The target is an SMI1/KNR4 family protein from *Aeromonas*, and the chain shown may be one domain of it. Many bacterial relatives are immunity proteins that protect cells from toxins.

Target sequence: MDFAAFKQLVENVKDDHPIWFGVESDDTPNEAAIAEAEGKLGAKLPADYKDFIFEYGGGYFALANVFSLGKQSDWNLIDLNYKYDAIRNGHILVSENGLGDFYGFKVVNGVCEPKIYFYDHEIEAWQESPHNNLFNYLKRFALSN

Starting binder, a 66-residue minibinder: MSLEEEFRSFLDNLPDELTESPEKLADRIFEKIRKGEIDSEEAVSLFFELFEEREAMAKKQREEER

Every structure and every binding outcome described here is computed; none has been measured.

The site mixes greasy and charged surfaces. On the target, Ile19, Trp20, Val23, Tyr60 and Leu63 offer hydrophobic contact, as does Phe141 further along. Glu24, Asp26 and Asp74 supply negative charge near the first group, and Asp101, Asp120 and Glu122 form a second acidic area. Arg140 is a positive exception beside Phe141. The binder meets this surface mainly with helices 2 and 3. Its Arg28 pairs with the target's Asp26 and Asp74, its Leu50 packs on Trp20 and Val23, and its Arg54 lies over Tyr60 and Leu63.

## Design 1: M57Q

The M57Q variant is built from the starting binder, the current lead. Toward the target, it is predicted to be neither stronger nor weaker, so the lead stays. In helix 3, the binder's Met57 packs on the target's Leu63, Phe141 and Asn145. Gln57 keeps the first two and adds side-chain hydrogen bonds to the backbone of Phe141 and Ser144. The new polar contacts may offset the lost hydrophobic character.

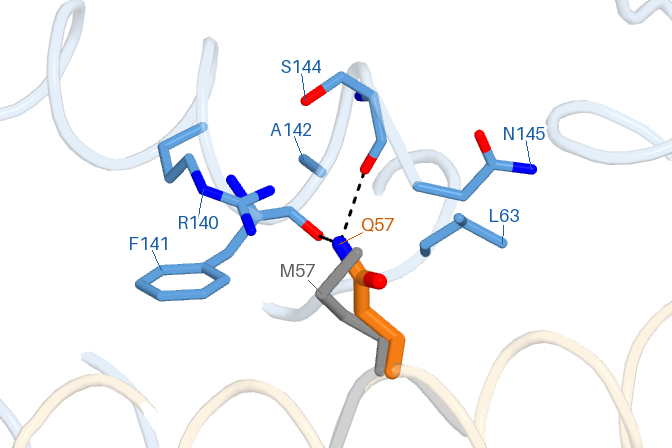
Close-up of M57Q, with the old side chain in gray, the new one in orange and target residues including Leu63, Phe141, Ser144 and Asn145 in blue. Dashes in these pictures mark polar contacts in a single prediction; the text follows the consensus of the predictions, so the two can differ.

## Design 2: E49R

With E49R introduced, the predicted affinity of the binder for the target holds steady, and the lead is unchanged. Glu49, in helix 3, packs on the target's Ile19, and Arg49 does the same. An uncharged neighbor like Ile19 probably gives little reason to prefer either sign of charge.

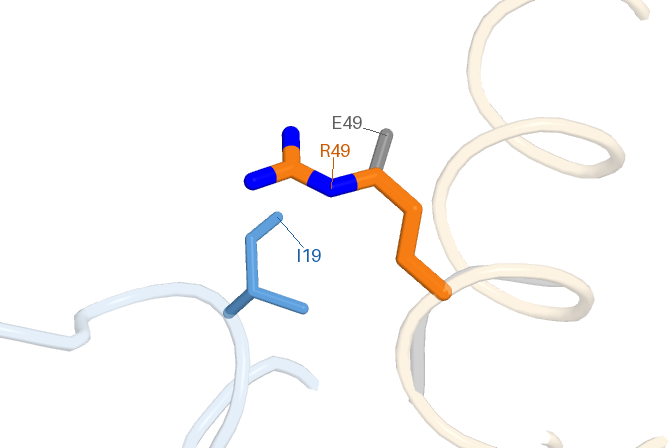
Close-up of E49R beside the target's Ile19.

## Design 3: K60N

It is through K60N that the binder is modified, and its predicted affinity for the target holds steady; the current lead carries on. Lys60, near the end of helix 3, reaches the backbone of the target's Asn145 with a side-chain hydrogen bond. The shorter Asn60 loses that bond and only grazes Arg140 and Phe141. The lost bond is probably worth little here.

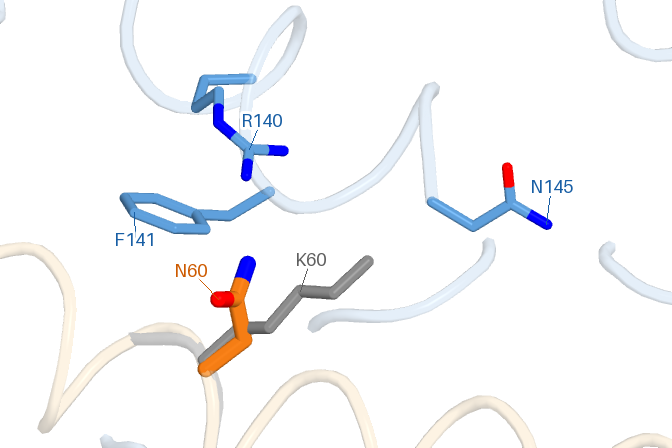
Close-up of K60N, with the target's Arg140, Phe141 and Asn145.

## Design 4: R28E, K32M, Q61K

The variant carrying R28E, K32M and Q61K is built from the current lead. Toward the target, it is predicted to be much the weaker binder, and it is set aside. In the lead, Arg28 pairs with the target's Asp26 and Asp74, Lys32 bonds to the backbone of Gly22, and Gln61 bonds to Tyr137. The variant's pose is too uncertain to read new contacts. Glu28 would put negative charge near acidic residues, a plausible problem, but the three replacements cannot be separated.

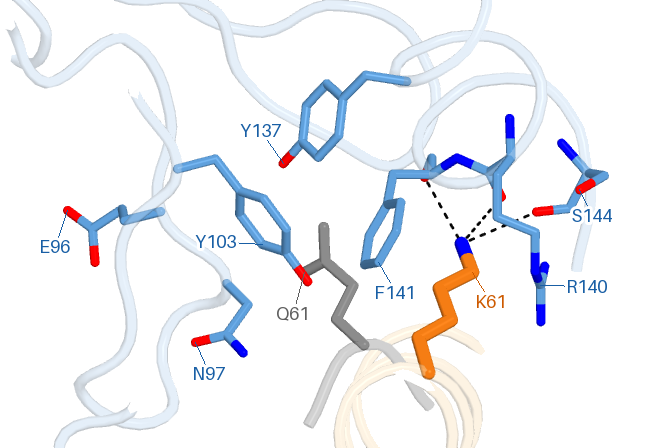
Close-up of Q61K, with target residues including Asn97, Tyr137, Arg140 and Phe141.

## Design 5: L50V

With L50V introduced, the predicted affinity of the binder for the target falls, and the lead stays in place. Leu50, in helix 3, packs on the target's Trp20 and Val23. Val50 loses both and makes only slight contact with Ile19. The smaller side chain probably fills this hydrophobic spot less well.

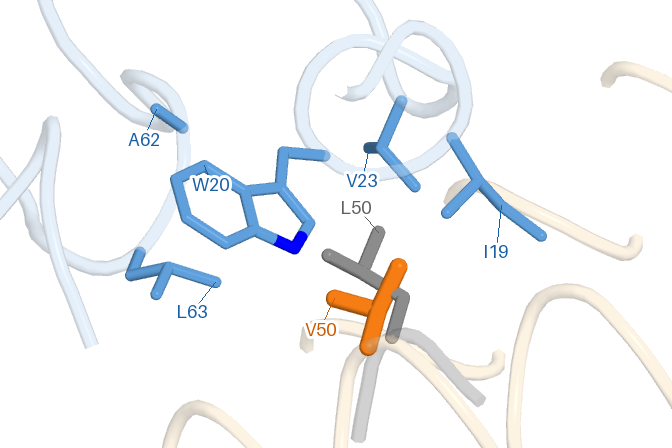
Close-up of L50V, with target residues including Ile19, Trp20 and Val23.

## Design 6: T19S, L46V, E64R

It is through T19S, L46V and E64R together that the binder is modified, and its predicted affinity for the target rises. This design becomes the current lead. Ser19 packs on the target's Gly98 as well as Leu99, and Val46 touches Ile19 as well as Gly22. Arg64 gives up Glu64's salt bridge with Arg140 and now sits near a like charge, though it still packs on Phe141. Which replacement helps cannot be told from this design alone.

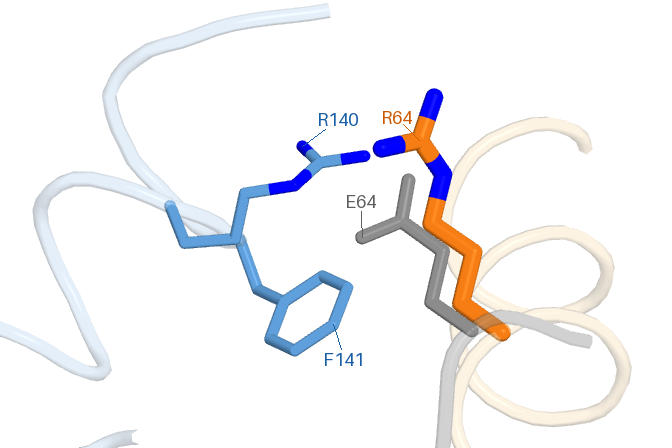
Close-up of E64R, with the target's Arg140 and Phe141.

## Design 7: V46L

The V46L variant is built from the new lead and restores the starting residue at this position. Toward the target, it is predicted to be neither stronger nor weaker, so Val46 is kept. Both side chains pack on the target's Ile19 and Gly22. Two hydrophobic residues of similar size probably serve equally well here.

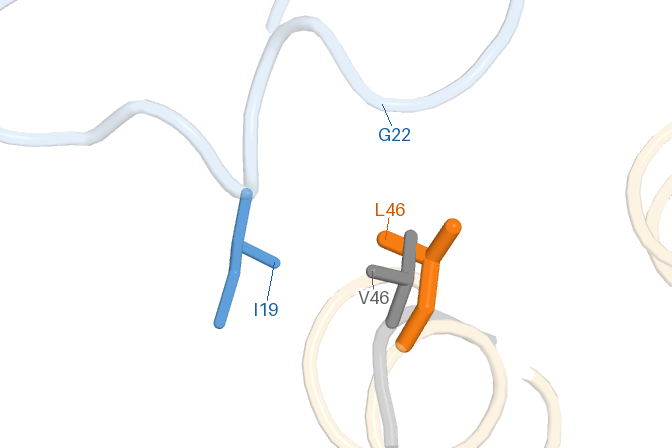
Close-up of V46L, with the target's Ile19 and Gly22.

## Design 8: E20V, E53Y, Q61I

With E20V, E53Y and Q61I introduced, the predicted affinity of the binder for the target falls steeply, and the lead remains. Glu20 and Glu53 make only marginal contact with the target, while Gln61 packs on Asn97 and Phe141 and bonds to Tyr137. Ile61 cannot form that hydrogen bond, which may contribute. The modelled pose is unreliable, however, and the replacements arrive together.

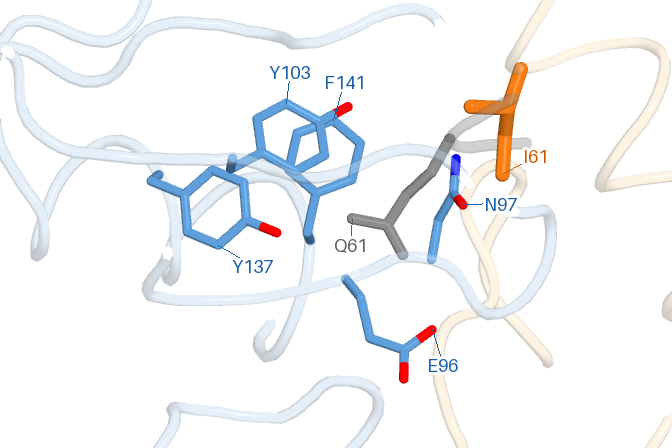
Close-up of Q61I, with target residues including Asn97, Tyr137 and Phe141.

## Design 9: F47Y

It is through F47Y that the binder is modified, and its predicted affinity for the target falls; the current lead is retained. Neither Phe47 nor Tyr47 holds a steady contact with the target, so the interface does not explain the drop. The added hydroxyl may disturb packing within the binder itself, but that is only a guess.

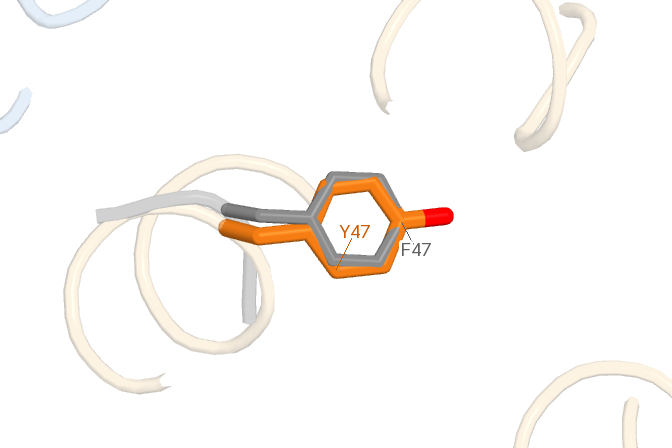
Close-up of F47Y, where no target residue is close enough to be drawn.

## Design 10: L50M

The L50M variant is built from the current lead. Toward the target, it is predicted to be the weaker binder, and Leu50 stays. Met50 packs on the target's Trp20 and Val23, as Leu50 does, and also on Ile19 and Gly22. The wider contact does not explain the loss. Methionine's greater flexibility may carry a cost.

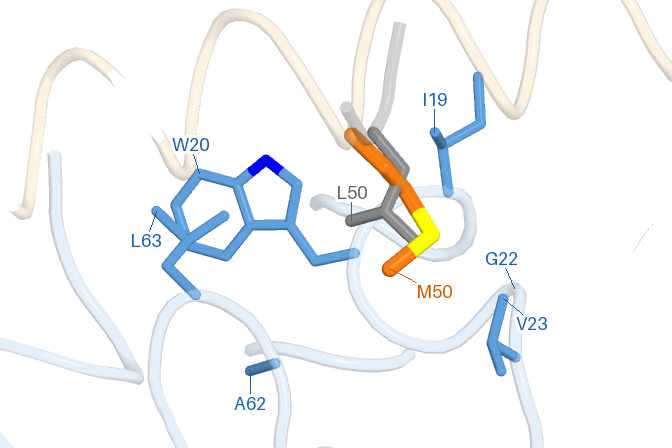
Close-up of L50M, with target residues including Ile19, Trp20, Gly22 and Val23.

## Design 11: Q61L

With Q61L introduced, the predicted affinity of the binder for the target falls sharply, and the lead is kept. Gln61 packs on the target's Asn97 and Phe141 and bonds to Tyr137. Leu61 keeps Phe141 and gains Arg140, but loses Asn97 and the hydrogen bond. With no other replacement present, this points to a need for a polar side chain at 61.

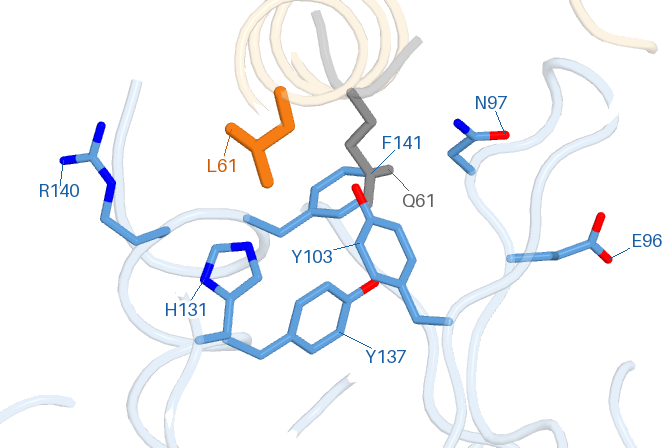
Close-up of Q61L, with target residues including Asn97, Tyr137, Arg140 and Phe141.

## Design 12: R54W, Q61V, R66K

It is through R54W, Q61V and R66K that the binder is modified, and its predicted affinity for the target falls by a large margin. The lead does not change. Arg54 packs on the target's Tyr60 and Leu63 and bonds to the backbone of Ala62 and Ala64. Arg66 pairs with Asp101, Asp120 and Glu122. Trp54 and Val61 both give up polar groups, a possible cause, but no reliable pose shows what replaces them.

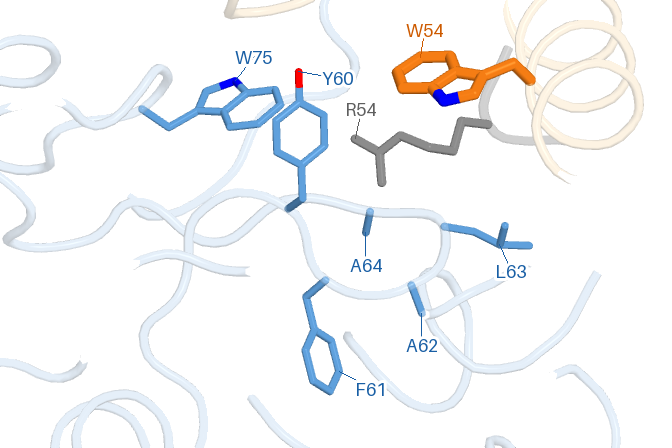
Close-up of R54W, with the variant laid onto the earlier design's pose and target residues including Tyr60, Ala62, Leu63 and Ala64.

## Design 13: R62L

The R62L variant is built from the current lead. Toward the target, it is predicted to be neither stronger nor weaker, and Arg62 is kept. In this lead, Arg62 packs on the target's Leu99 without a salt bridge. Leu62 only brushes Asn97, Leu99 and Asp101. Since Arg62 forms no charge pair here, its charge is probably dispensable.

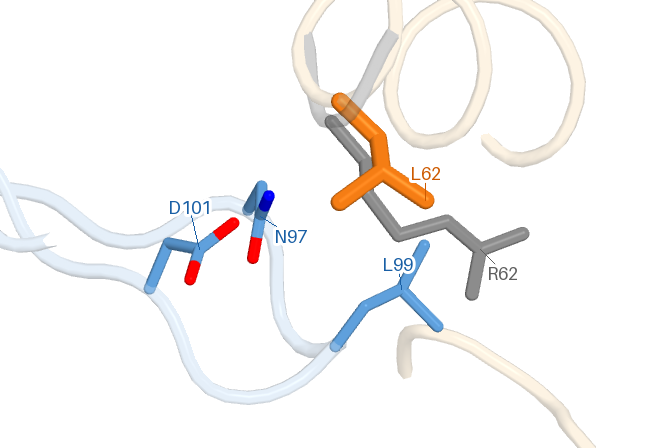
Close-up of R62L, with the target's Asn97, Leu99 and Asp101.

## Design 14: E17V

With E17V introduced, the predicted affinity of the binder for the target drops heavily, so Glu17 remains in the lead. This loop residue only skims the target's Leu99, and Val17 does no more. Nothing in that contact accounts for so large a fall. The loss of a negative charge may matter, but the model does not show how.

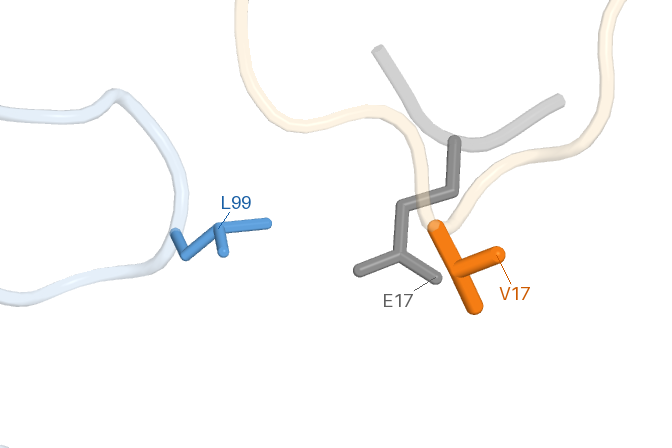
Close-up of E17V beside the target's Leu99.

## Design 15: E17P

It is through E17P that the binder is modified, and its predicted affinity for the target falls far; the lead is again unchanged. Pro17 loses even Glu17's light touch on the target's Leu99. That seems too small to explain the result. Proline could also restrict the loop, though, as with valine, the negative charge is lost too.

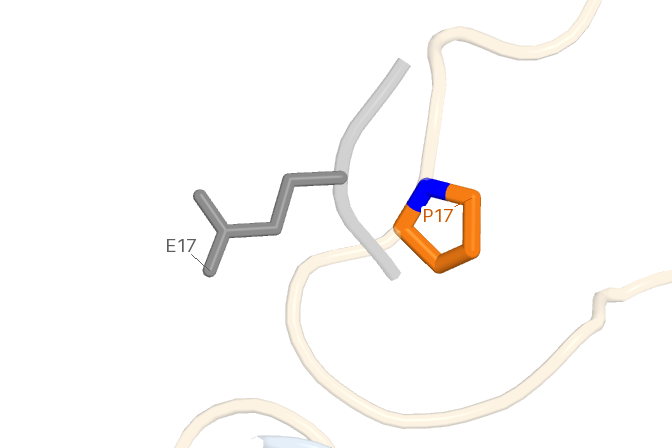
Close-up of E17P, with the old binder laid onto the new pose and no target residue close enough to be drawn.

## Design 16: K32Q, R54M, A58E

The variant with K32Q, R54M and A58E is built from the current lead. Toward the target, it is predicted to be a far weaker binder, and it is not carried forward. Lys32 and Ala58 touch the target only lightly, whereas Arg54 packs on Tyr60 and Leu63 and bonds to the backbone of Ala62 and Ala64. Met54 cannot replace arginine's charged, hydrogen-bonding end, which may hurt. The pose is uncertain and the three effects are mixed.

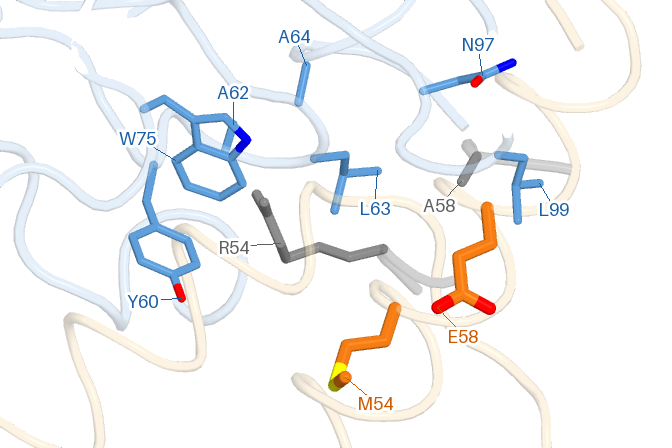
Close-up of R54M and A58E, with the variant laid onto the earlier design's pose and target residues including Tyr60, Leu63, Asn97 and Leu99.

## Design 17: L50M, R54F, K60R

With L50M, R54F and K60R introduced, the predicted affinity of the binder for the target falls greatly, and the lead stands. Leu50 packs on the target's Trp20 and Val23, Arg54 bonds to the backbone of Ala62 and Ala64, and Lys60 bonds to the backbone of Asn145. Met50 is already predicted to weaken binding alone. Phe54, which lacks arginine's polar end, may add to the loss, but no dependable pose confirms it.

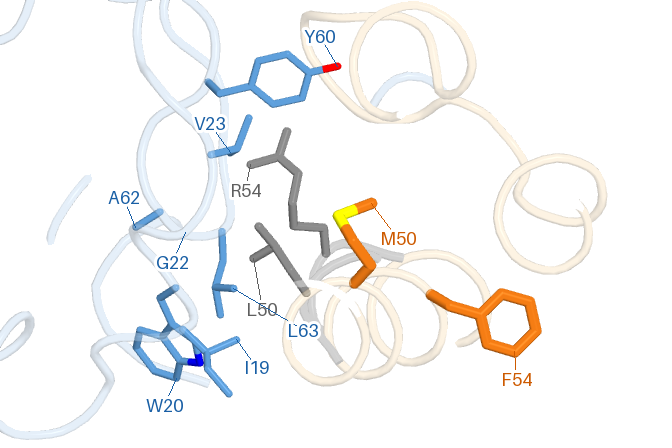
Close-up of R54F and L50M, with the variant laid onto the earlier design's pose and target residues including Trp20, Val23, Tyr60 and Leu63.

## Design 18: S21V, R64H, R66A

It is through S21V, R64H and R66A that the binder is modified, and its predicted affinity for the target falls severely. The lead holds. Residue 21 has no steady target contact before or after. His64 forms a hydrogen bond with the target's Arg140. Ala66 loses Arg66's salt bridges with Asp101, Asp120 and Glu122, a likely cost at an acidic surface, though the shared change leaves the blame open.

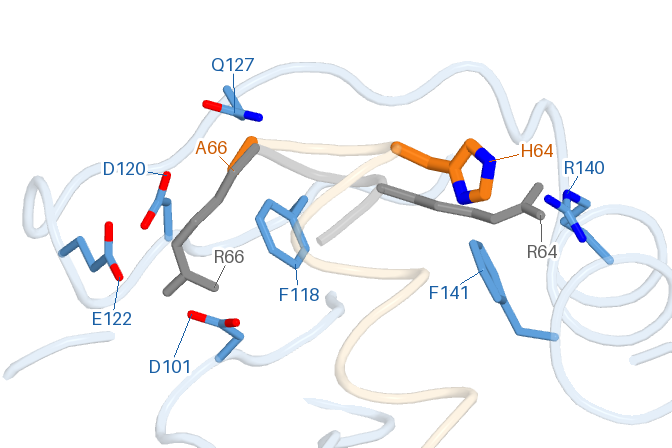
Close-up of R66A and R64H, with target residues including Asp101, Asp120, Glu122 and Arg140.

## Design 19: R64E

The R64E variant is built from the current lead and restores the starting residue at 64. Toward the target, it is predicted to be the stronger binder, and it becomes the lead. Arg64 sits near the target's Arg140, a like charge, while packing on it and on Phe141. Glu64 forms a salt bridge with Arg140 and keeps the Phe141 contact. Exchanging repulsion for attraction is the likely reason.

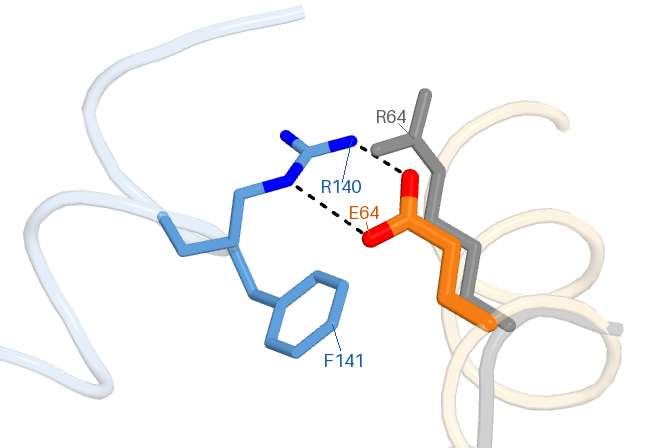
Close-up of R64E, with the target's Arg140 and Phe141.

## The final design

Design 19 is the overall best, predicted to bind more strongly than the starting binder. It differs from that binder only by T19S and L46V.

Final sequence: MSLEEEFRSFLDNLPDELSESPEKLADRIFEKIRKGEIDSEEAVSVFFELFEEREAMAKKQREEER

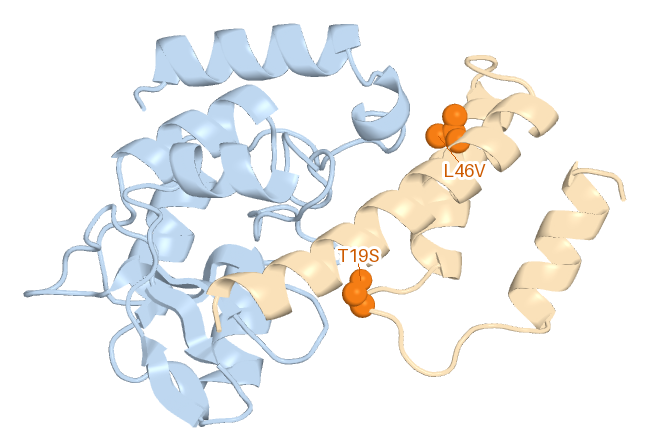
The whole final complex, with the target in pale blue, the binder in pale orange and the side chains that differ from the start as orange spheres.

## What this target wants from a binder

The predictions favor leucine at binder position 50, against the target's Ile19, Trp20 and Val23; valine and methionine each weaken binding alone. At 61 they favor glutamine, which meets Asn97, Phe141 and Tyr137. Leucine fails there alone, while lysine, isoleucine and valine fail only in company. At 64, glutamate suits Arg140 better than arginine does.

Arginine looks valuable at 54, over Tyr60 and Leu63, and at 66, among Asp101, Asp120 and Glu122. That advice is less certain, because every replacement at either position came with others. The same doubt covers Arg28, which faces Glu24 and Asp26. Glu17 and Phe47 are best left alone, although their contacts do not explain why.

Other positions look forgiving: 46 accepts valine or leucine, and single replacements at 49, 57, 60 and 62 change little. Ser19 arrived with other replacements, so its own value is unproven.

The predictions advise against placing positive charge beside Arg140, trading Gln61 for a greasy side chain, or altering Leu50 even conservatively. They also warn against judging by contact alone: Met50 touches more of the target than Leu50, yet is predicted to bind less well.